A minibinder against bacterial methionine–tRNA ligase

The target is bacterial methionine–tRNA ligase, the enzyme that attaches methionine to its tRNA. The sequence used here may cover only one domain.

Target sequence: MAPAGAPATNAAAAAPGGTEIALDEFARVDLRTAKIVAAERVQGADKLLKLTVDIGAETRTIVAGIANRYAPEALVGRTIVVVANLKPAKLRGVLSQGMLLAASDATGQPYILTTEEPVPPGLKVK

The site is a patch of strands and loops that mixes hydrophobic side chains (Leu48, Leu86, Leu91, Met99) with charged ones (Asp46, Lys47, Lys90, Arg92). The binder has 66 residues and lays two helices against it.

Starting binder: HPRKPPSEQTPQEQMEDFIDDMIEAFDALDRRLEAAGDKKGLALARAGFNDFWQFVDAFKLYLMNN

The predicted pose of the binder on its target:
């Protein structure tokens, strides 16, 4: 039997069980396929890669902390999934204009997401 | 070039500076552990950096909404 009391605010009651989102909230994130056209280590930052990616409409720079797992030369030509509507952030002097999607294992190692088959850059991901 | 004083920085600039400092600290830690031959310590430091990078990604998402 739940205790009777003052109504909880939605903010207080939502924290443990309020993780559901509406479809419109998910749709605000602009997910796209992209192709890595260049990759290099960030000078002075051994764990960072600077990726030049084709998102169909333009090329972008993305900075990602994946160099411990991924060599730059192994990434060129790969299809990735990116968030295309982030504000830029400056990381170690490089303007990062997006974020790639990766899954993390229990030790935090990143595994970049890709498509099952080669696809053009710039496709919407839903 | 010297950073702006904190009183002249936006919150985004303050966070970017913090992130830059942490990236540098993790690189320095890796170098010391590699030089010492401490493979277990290096694996721990790299796992710590991976966790830290999840915070960096969360910061990028925070900027989208703010």
């Amino acid at each position: 039997m739940a205790p009777a009391g003052a109504p909880a605010t939605n903010a207080a009651a939502a924290a443990p069980g309020g993780t559901e989102i509406a479809l419109d909230e998910f749709a605000r994130v602009d997910l796209r396929t992209a192709k890595i056209v260049a990759a290099e280590r960030v000078q002075g930052a051994d764990k960072l890669l600077k990726l030049t990616v084709d998102i169909g409409a333009e090329t972008r720079t993305i900075v990602a902390g994946i160099a411990n797992r991924y060599a730059p030369e192994a990434l060129v030509g790969r299809t990735i999934v990116v968030v295309a509507n982030l504000k830029p952030a400056k990381l170690r002097g490089v303007l990062s204009q997006g974020m790639l999607l990766a899954a993390s294992d229990a030790t935090g190692q990143p595994y970049i997401l890709t498509t099952e088959e080669p696809v053009p850059p710039g496709l919407k991901v839903k | 070039h010297p950073r702006k004083p904190p009183s002249e920085q936006t919150p985004q600039e303050q966070m970017e500076d913090f992130i830059d400092d942490m990236i540098e600290a993790f690189d320095a830690l890796d170098r010391r552990l590699e030089a010492a031959g401490d493979k277990k310590g290096l694996a721990l430091a790299r796992a710590g950096f991976n966790d830290f990078w999840q915070f960096v990604d969360a910061f990028k998402l925070y900027l989208m909404n703010n």

All structures and binding outcomes here are computed, and none has been checked by experiment. Each step mutates the running best and is compared with it.

Step 1 puts glutamate in place of the binder's Asp20 and tyrosine in place of Phe49. Asp20, in the first helix, rests on the target's Arg92 and hydrogen-bonds to its backbone. Phe49, in the second, lies against the target's Lys47 and Gly65. The variant is predicted to bind far more loosely, and the starting design stays. No reliable bound structure emerges, so the longer acid, the added hydroxyl or both could be responsible.

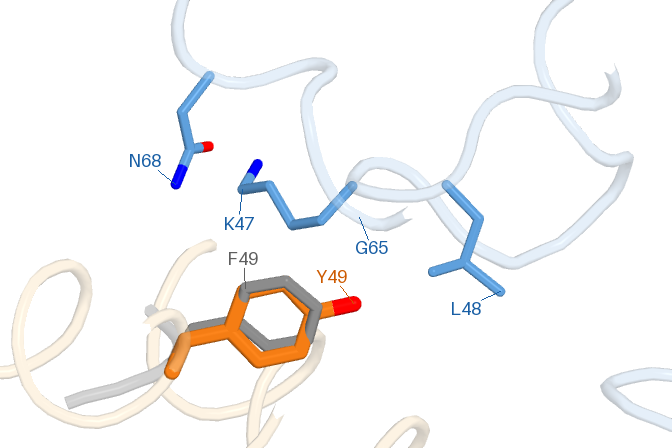
Tyrosine in place of Phe49 near the target's Lys47, Leu48 and Gly65, with the old side chain gray, the new one orange and target residues blue. Throughout, dashed lines are the polar contacts of just the one model drawn; the text goes by what most predictions agree on, which may be fewer bonds.

Step 2 puts phenylalanine in place of Ile19, which only grazes the target's Leu91, and leucine in place of Lys60, which contacts the target's Met99 and hydrogen-bonds to the Val63 backbone. The computed binding call is a gain, and both mutations carry forward. Phe19 settles against Leu91, while Leu60 just brushes the target's Leu86 and Ala89. Better hydrophobic cover of Leu91, or removal of a charge from nonpolar surroundings, could explain the gain.

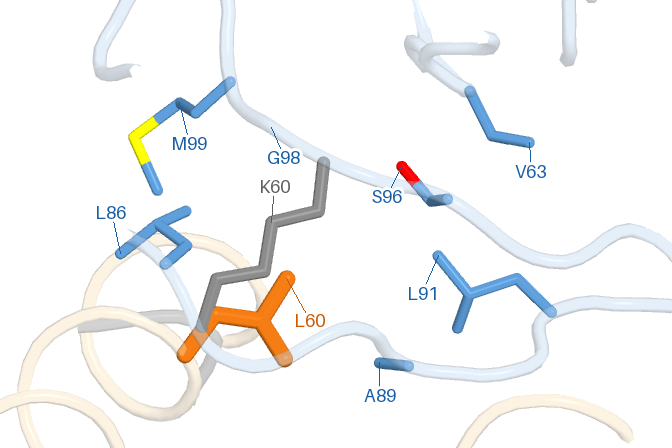
Leucine in place of Lys60, with the target's Val63, Leu86, Ala89 and Met99.

Step 3 tries arginine in place of Asp20, the partner of the target's Arg92, and alanine in place of Phe49, the ring against Lys47 and Gly65. The predicted outcome is a large loss of affinity, and neither is kept. The model cannot place this binder with confidence. A positive charge beside Arg92 and a gap where the ring sat are both plausible causes.

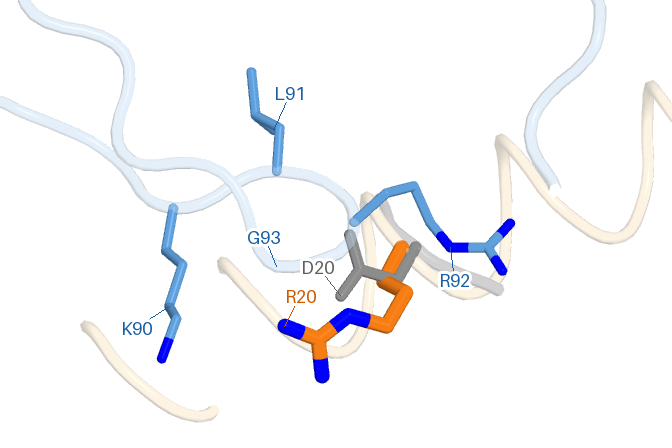
Arginine in place of Asp20, overlaid on the earlier pose near the target's Lys90, Leu91 and Arg92.

Step 4 puts tryptophan in place of Phe49 alone, again facing the target's Lys47 and Gly65. The modelled interface becomes stronger, and this is the new running best. Trp49 keeps those contacts, reaches Leu48 and hydrogen-bonds to the Gly65 backbone, although the binder's Trp53 loses touch with Leu91. The indole likely suits this spot because it offers both a broader surface and an NH donor.

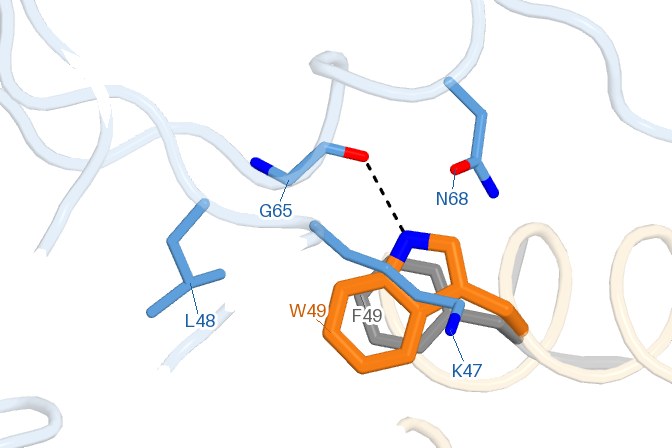
Tryptophan in place of Phe49, with the target's Lys47, Leu48 and Gly65.

Step 5 tests arginine in place of Asp27. This first-helix aspartate forms a salt bridge with the target's Lys47, sits against Ala45 and the like-charged Asp46, and hydrogen-bonds to the Asp46 backbone. The predicted grip is far looser than before, so Asp27 stays. No dependable pose is found. Arginine might seem a match for Asp46, but it probably repels Lys47 and is too long to fit as aspartate does.

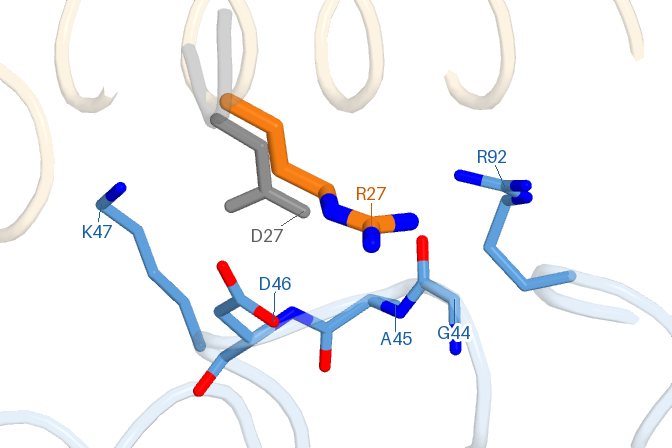
Arginine in place of Asp27, overlaid on the earlier pose near the target's Ala45, Asp46 and Lys47.

Step 6 puts glycine in place of Asp20, which lies on the target's Arg92 and bonds to its backbone. Binding is predicted to be looser, and the mutation is dropped. Gly20 hardly reaches Arg92, and the return of Trp53 to Leu91 does not compensate. The missing hydrogen bond and packing likely matter, and glycine may also weaken the helix.

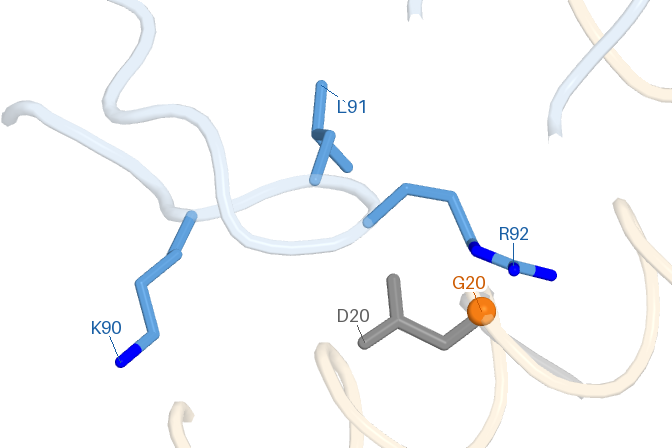
Glycine in place of Asp20, with the target's Lys90, Leu91 and Arg92.

Step 7 tries lysine in place of Glu34, a first-helix residue with no lasting target contact. The computed call is no change, and the running best stands. Lys34 also stays clear of the target, which probably explains why the charge reversal is tolerated. The binder's Asp27 loses its salt bridge to Lys47, while Asp30 gains packing against that lysine.

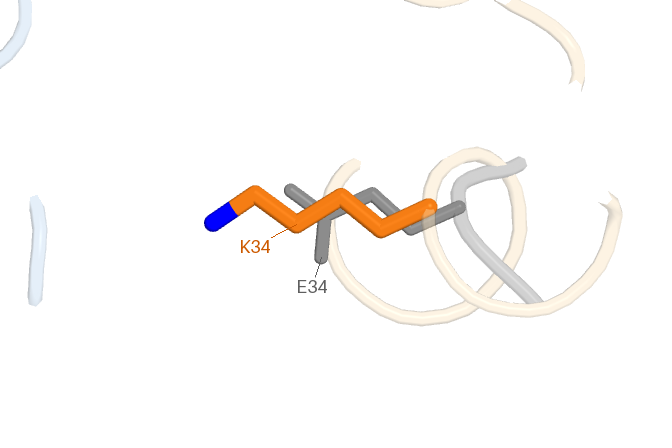
Lysine in place of Glu34, with no target residue near enough to draw.

Step 8 puts asparagine in place of Gln12, which hydrogen-bonds to the target's Pro88 backbone, and tyrosine in place of Leu61, which rests on its Leu86 and Met99. A loss of affinity is predicted, and both are discarded. Asn12 makes no steady contact, presumably because it is too short, and Tyr61 trades the leucine's partners for the target's Val29. Either change could account for the loss.

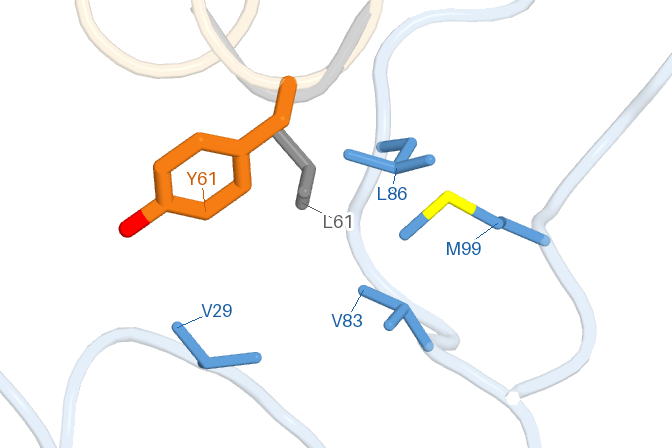
Tyrosine in place of Leu61, with the target's Val29, Val83, Leu86 and Met99.

Step 9 puts tyrosine in place of Trp49, which spans the target's Lys47, Leu48 and Gly65, and glutamine in place of Asn65, which hydrogen-bonds to the target's Arg28. The modelled interface becomes much weaker, and neither is kept. Tyr49 holds only Lys47, and Gln65 scarcely meets Arg28. The binder's Arg46 and Leu61 also lose contacts, though Asp30 and Trp53 gain some. Losing the indole's packing and backbone bond is a likely cause, but the glutamine may contribute.

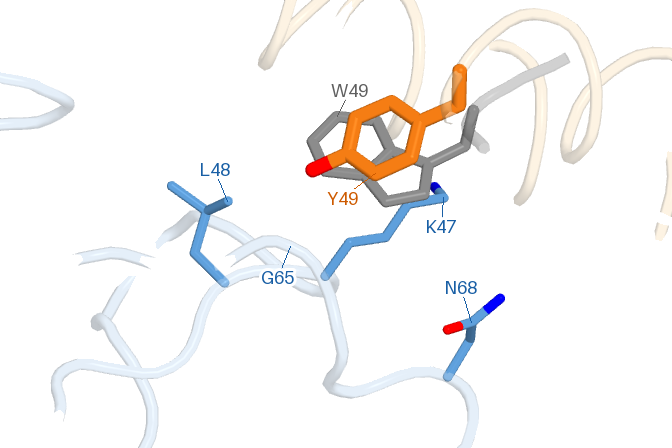
Tyrosine in place of Trp49, with the target's Lys47, Leu48 and Gly65.

Step 10 tests lysine in place of Phe19, the ring on the target's Leu91. The predicted grip is far looser, so Phe19 stays. Lys19 still lies against Leu91 and Trp53 regains it, but the binder's Glu16 slips off Ala89. These small shifts hardly explain so large a loss. The likelier cost is a positive charge on a hydrophobic spot flanked by the target's Lys90 and Arg92.

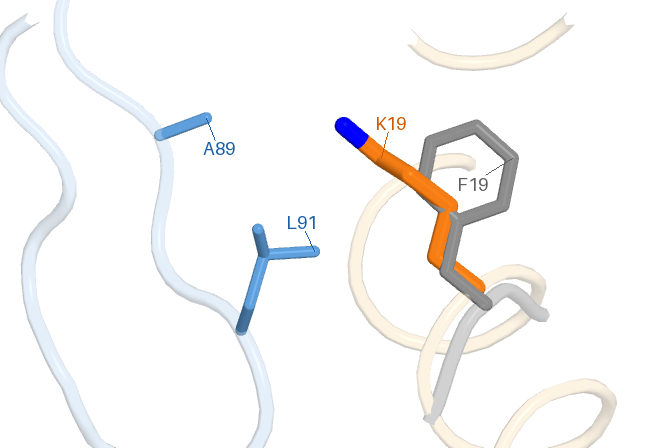
Lysine in place of Phe19, with the target's Ala89 and Leu91.

Step 11 makes two mutations in the second helix: tyrosine in place of Asp51, which has no steady contact, and glutamate in place of Asp57, which rests on the target's Met99. Binding is predicted to be tighter, and both join the running best. Tyr51 lies on the target's Thr107 and Gly108 and hydrogen-bonds to the backbone of Ala106 and Gly108, while Glu57 stays on Met99. The binder's Asn50 moves its backbone partner from Gly108 to Thr107, and Trp53 regains Leu91. The tyrosine's wider footprint is the likelier source of the gain, though it is not tested alone.

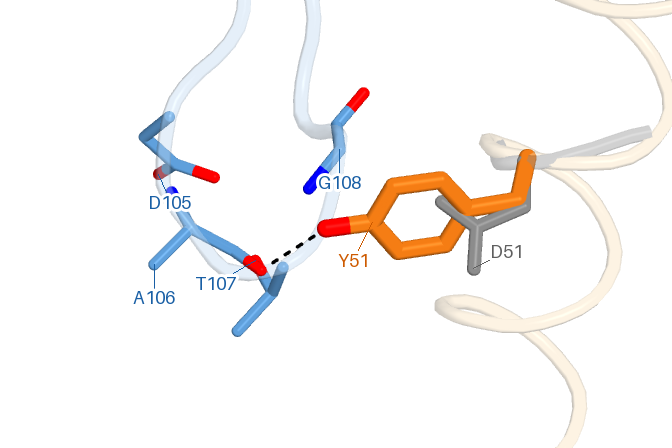
Tyrosine in place of Asp51, with the target's Ala106, Thr107 and Gly108.

Step 12 puts lysine in place of Gln12, which bonds to the target's Pro88 backbone, and aspartate in place of Glu16, which lies along Ala89 and Lys90 and bonds to the Lys90 backbone. The computed call is a loss, and both are dropped. Lys12 only skims Pro88, and Asp16 only skims Lys90. Both hydrogen bonds disappear, suggesting that this stretch needs polar groups with the right reach.

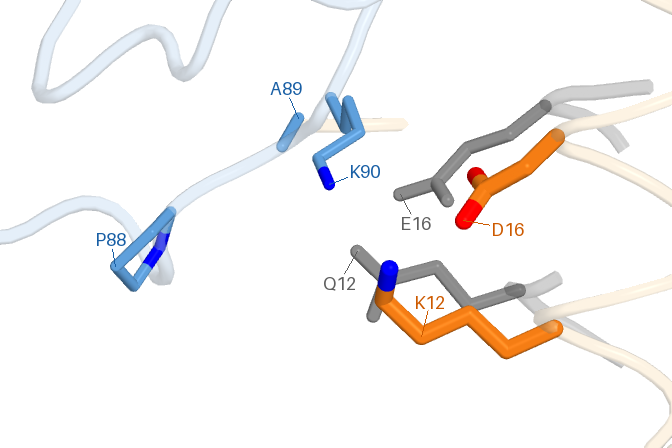
Lysine in place of Gln12 and aspartate in place of Glu16, with the target's Pro88, Ala89 and Lys90.

Step 13 tries tyrosine in place of Leu61 alone, where the leucine now contacts the target's Met99. No change in affinity is predicted, and Leu61 stays. Tyr61 keeps Met99 and adds Val83 without apparent benefit. This points toward Asn12 as the problem in step 8, although the surrounding design and the ring's contacts differ.

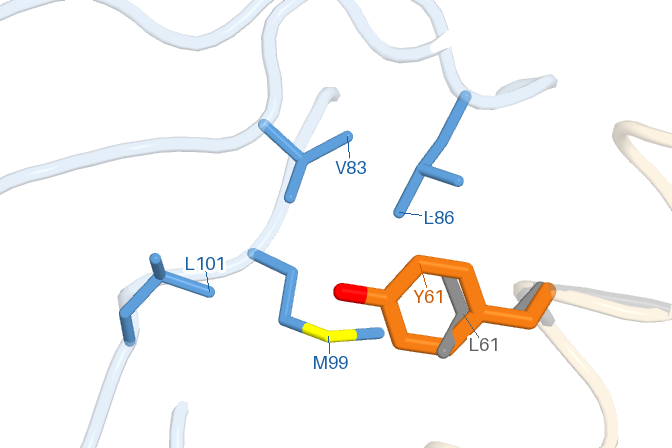
Tyrosine in place of Leu61, with the target's Val83, Leu86 and Met99.

Step 14 puts asparagine in place of Asp20, at the target's Arg92, and threonine in place of the binder's Arg46, which leans on the target's Asn68. The modelled interface becomes weaker, and neither is kept. Asn20 preserves the Arg92 contacts and adds Leu91, and Thr46 still meets Asn68. Elsewhere, Asp27 loses its salt bridge and Asn50 its bond to Thr107. Removing the negative charge beside Arg92 may be the cost, but the threonine cannot be excluded.

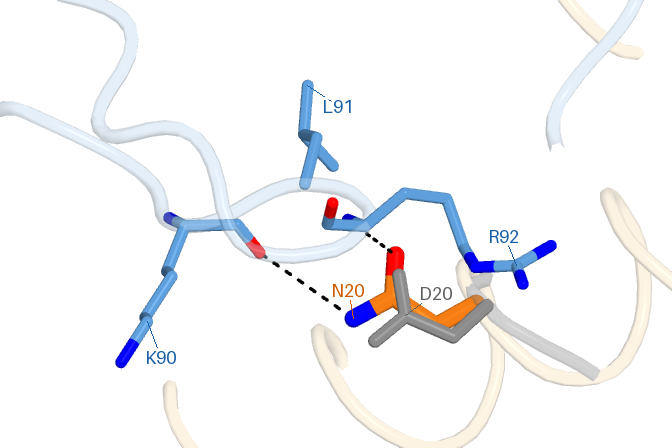
Asparagine in place of Asp20, with the target's Lys90, Leu91 and Arg92.

Step 15 tests lysine in place of Glu57, which lies on the target's Met99. The predicted grip is no tighter or looser, so Glu57 stays. Lys57 keeps Met99 and hydrogen-bonds to the target's Leu100 backbone, and the binder's Asn66 gains a bond to Lys87. Aspartate, glutamate and lysine all rest on Met99, so packing seems to matter more here than charge.

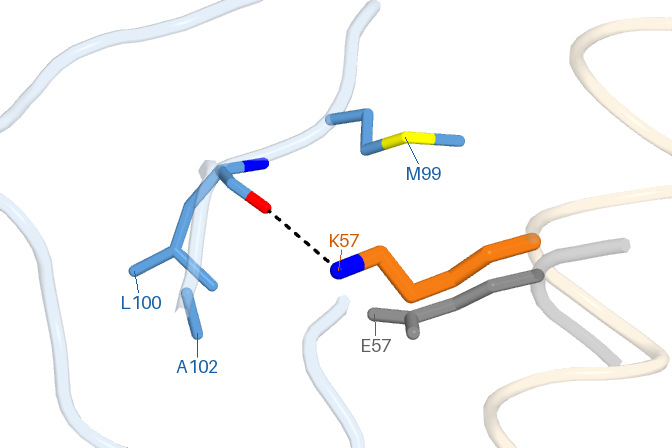
Lysine in place of Glu57, with the target's Met99 and Leu100.

Step 16 puts asparagine in place of Arg46, next to the target's Asn68. Binding is predicted to be on par with the running best, which stands. Asn46 keeps the contact and adds a hydrogen bond to Asn68, while Asp27 loses its salt bridge. These changes may cancel, or both may be minor.

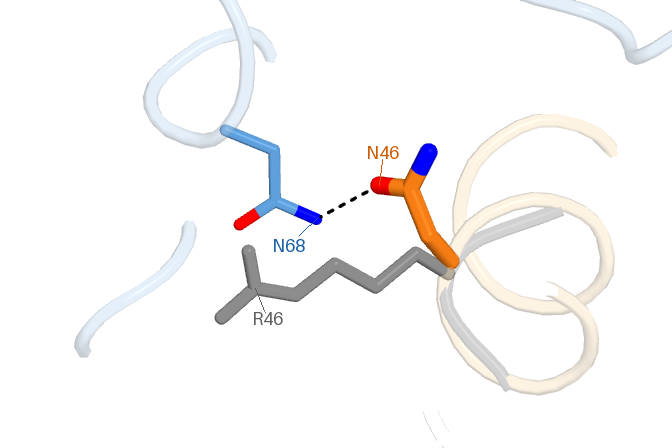
Asparagine in place of Arg46, with the target's Asn68.

The best design overall comes from step 11 and carries Phe19, Trp49, Tyr51, Glu57 and Leu60. It is predicted to bind far better than the starting design, with a confidently modelled interface.

Final binder: HPRKPPSEQTPQEQMEDFFDDMIEAFDALDRRLEAAGDKKGLALARAGWNYFWQFVEAFLLYLMNN

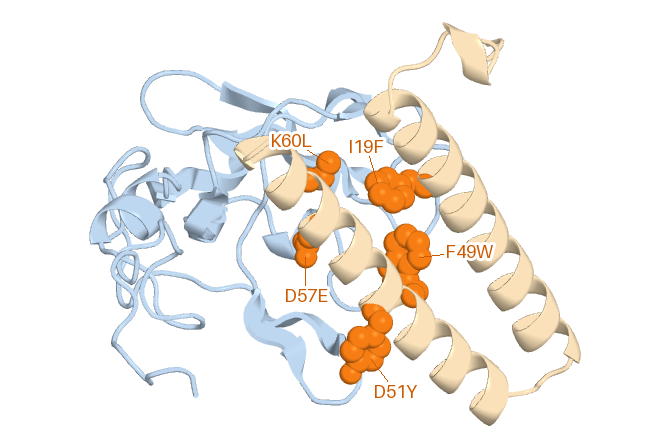
The final complex, with the target pale blue, the binder pale orange and the mutated side chains as orange spheres.

Against this target, the predictions favor aromatic side chains on its nonpolar surface and exposed backbone: the binder's Phe19 on Leu91, Trp49 at Lys47, Leu48 and Gly65, and probably Tyr51 on the Ala106 to Gly108 stretch. Trp53 covers the target's Leu48 and Val63 to Gly65 but is never varied, and Leu60 is supported only alongside Phe19.

They also favor keeping the first helix's polar row: Gln12 and Glu16 reaching the target's backbone at Pro88 and Lys90, Asp20 at Arg92, and Asp27 by Lys47. Binder positions 34, 46, 57 and 61 appear more forgiving, and extra contacts at the last three bring no predicted gain. The predictions argue against positive charge at 19 or 27 and glycine at 20. With less certainty, since these mutations come in pairs, they also disfavor other replacements for Asp20, shorter side chains at 12 or 16, and tyrosine or alanine at 49.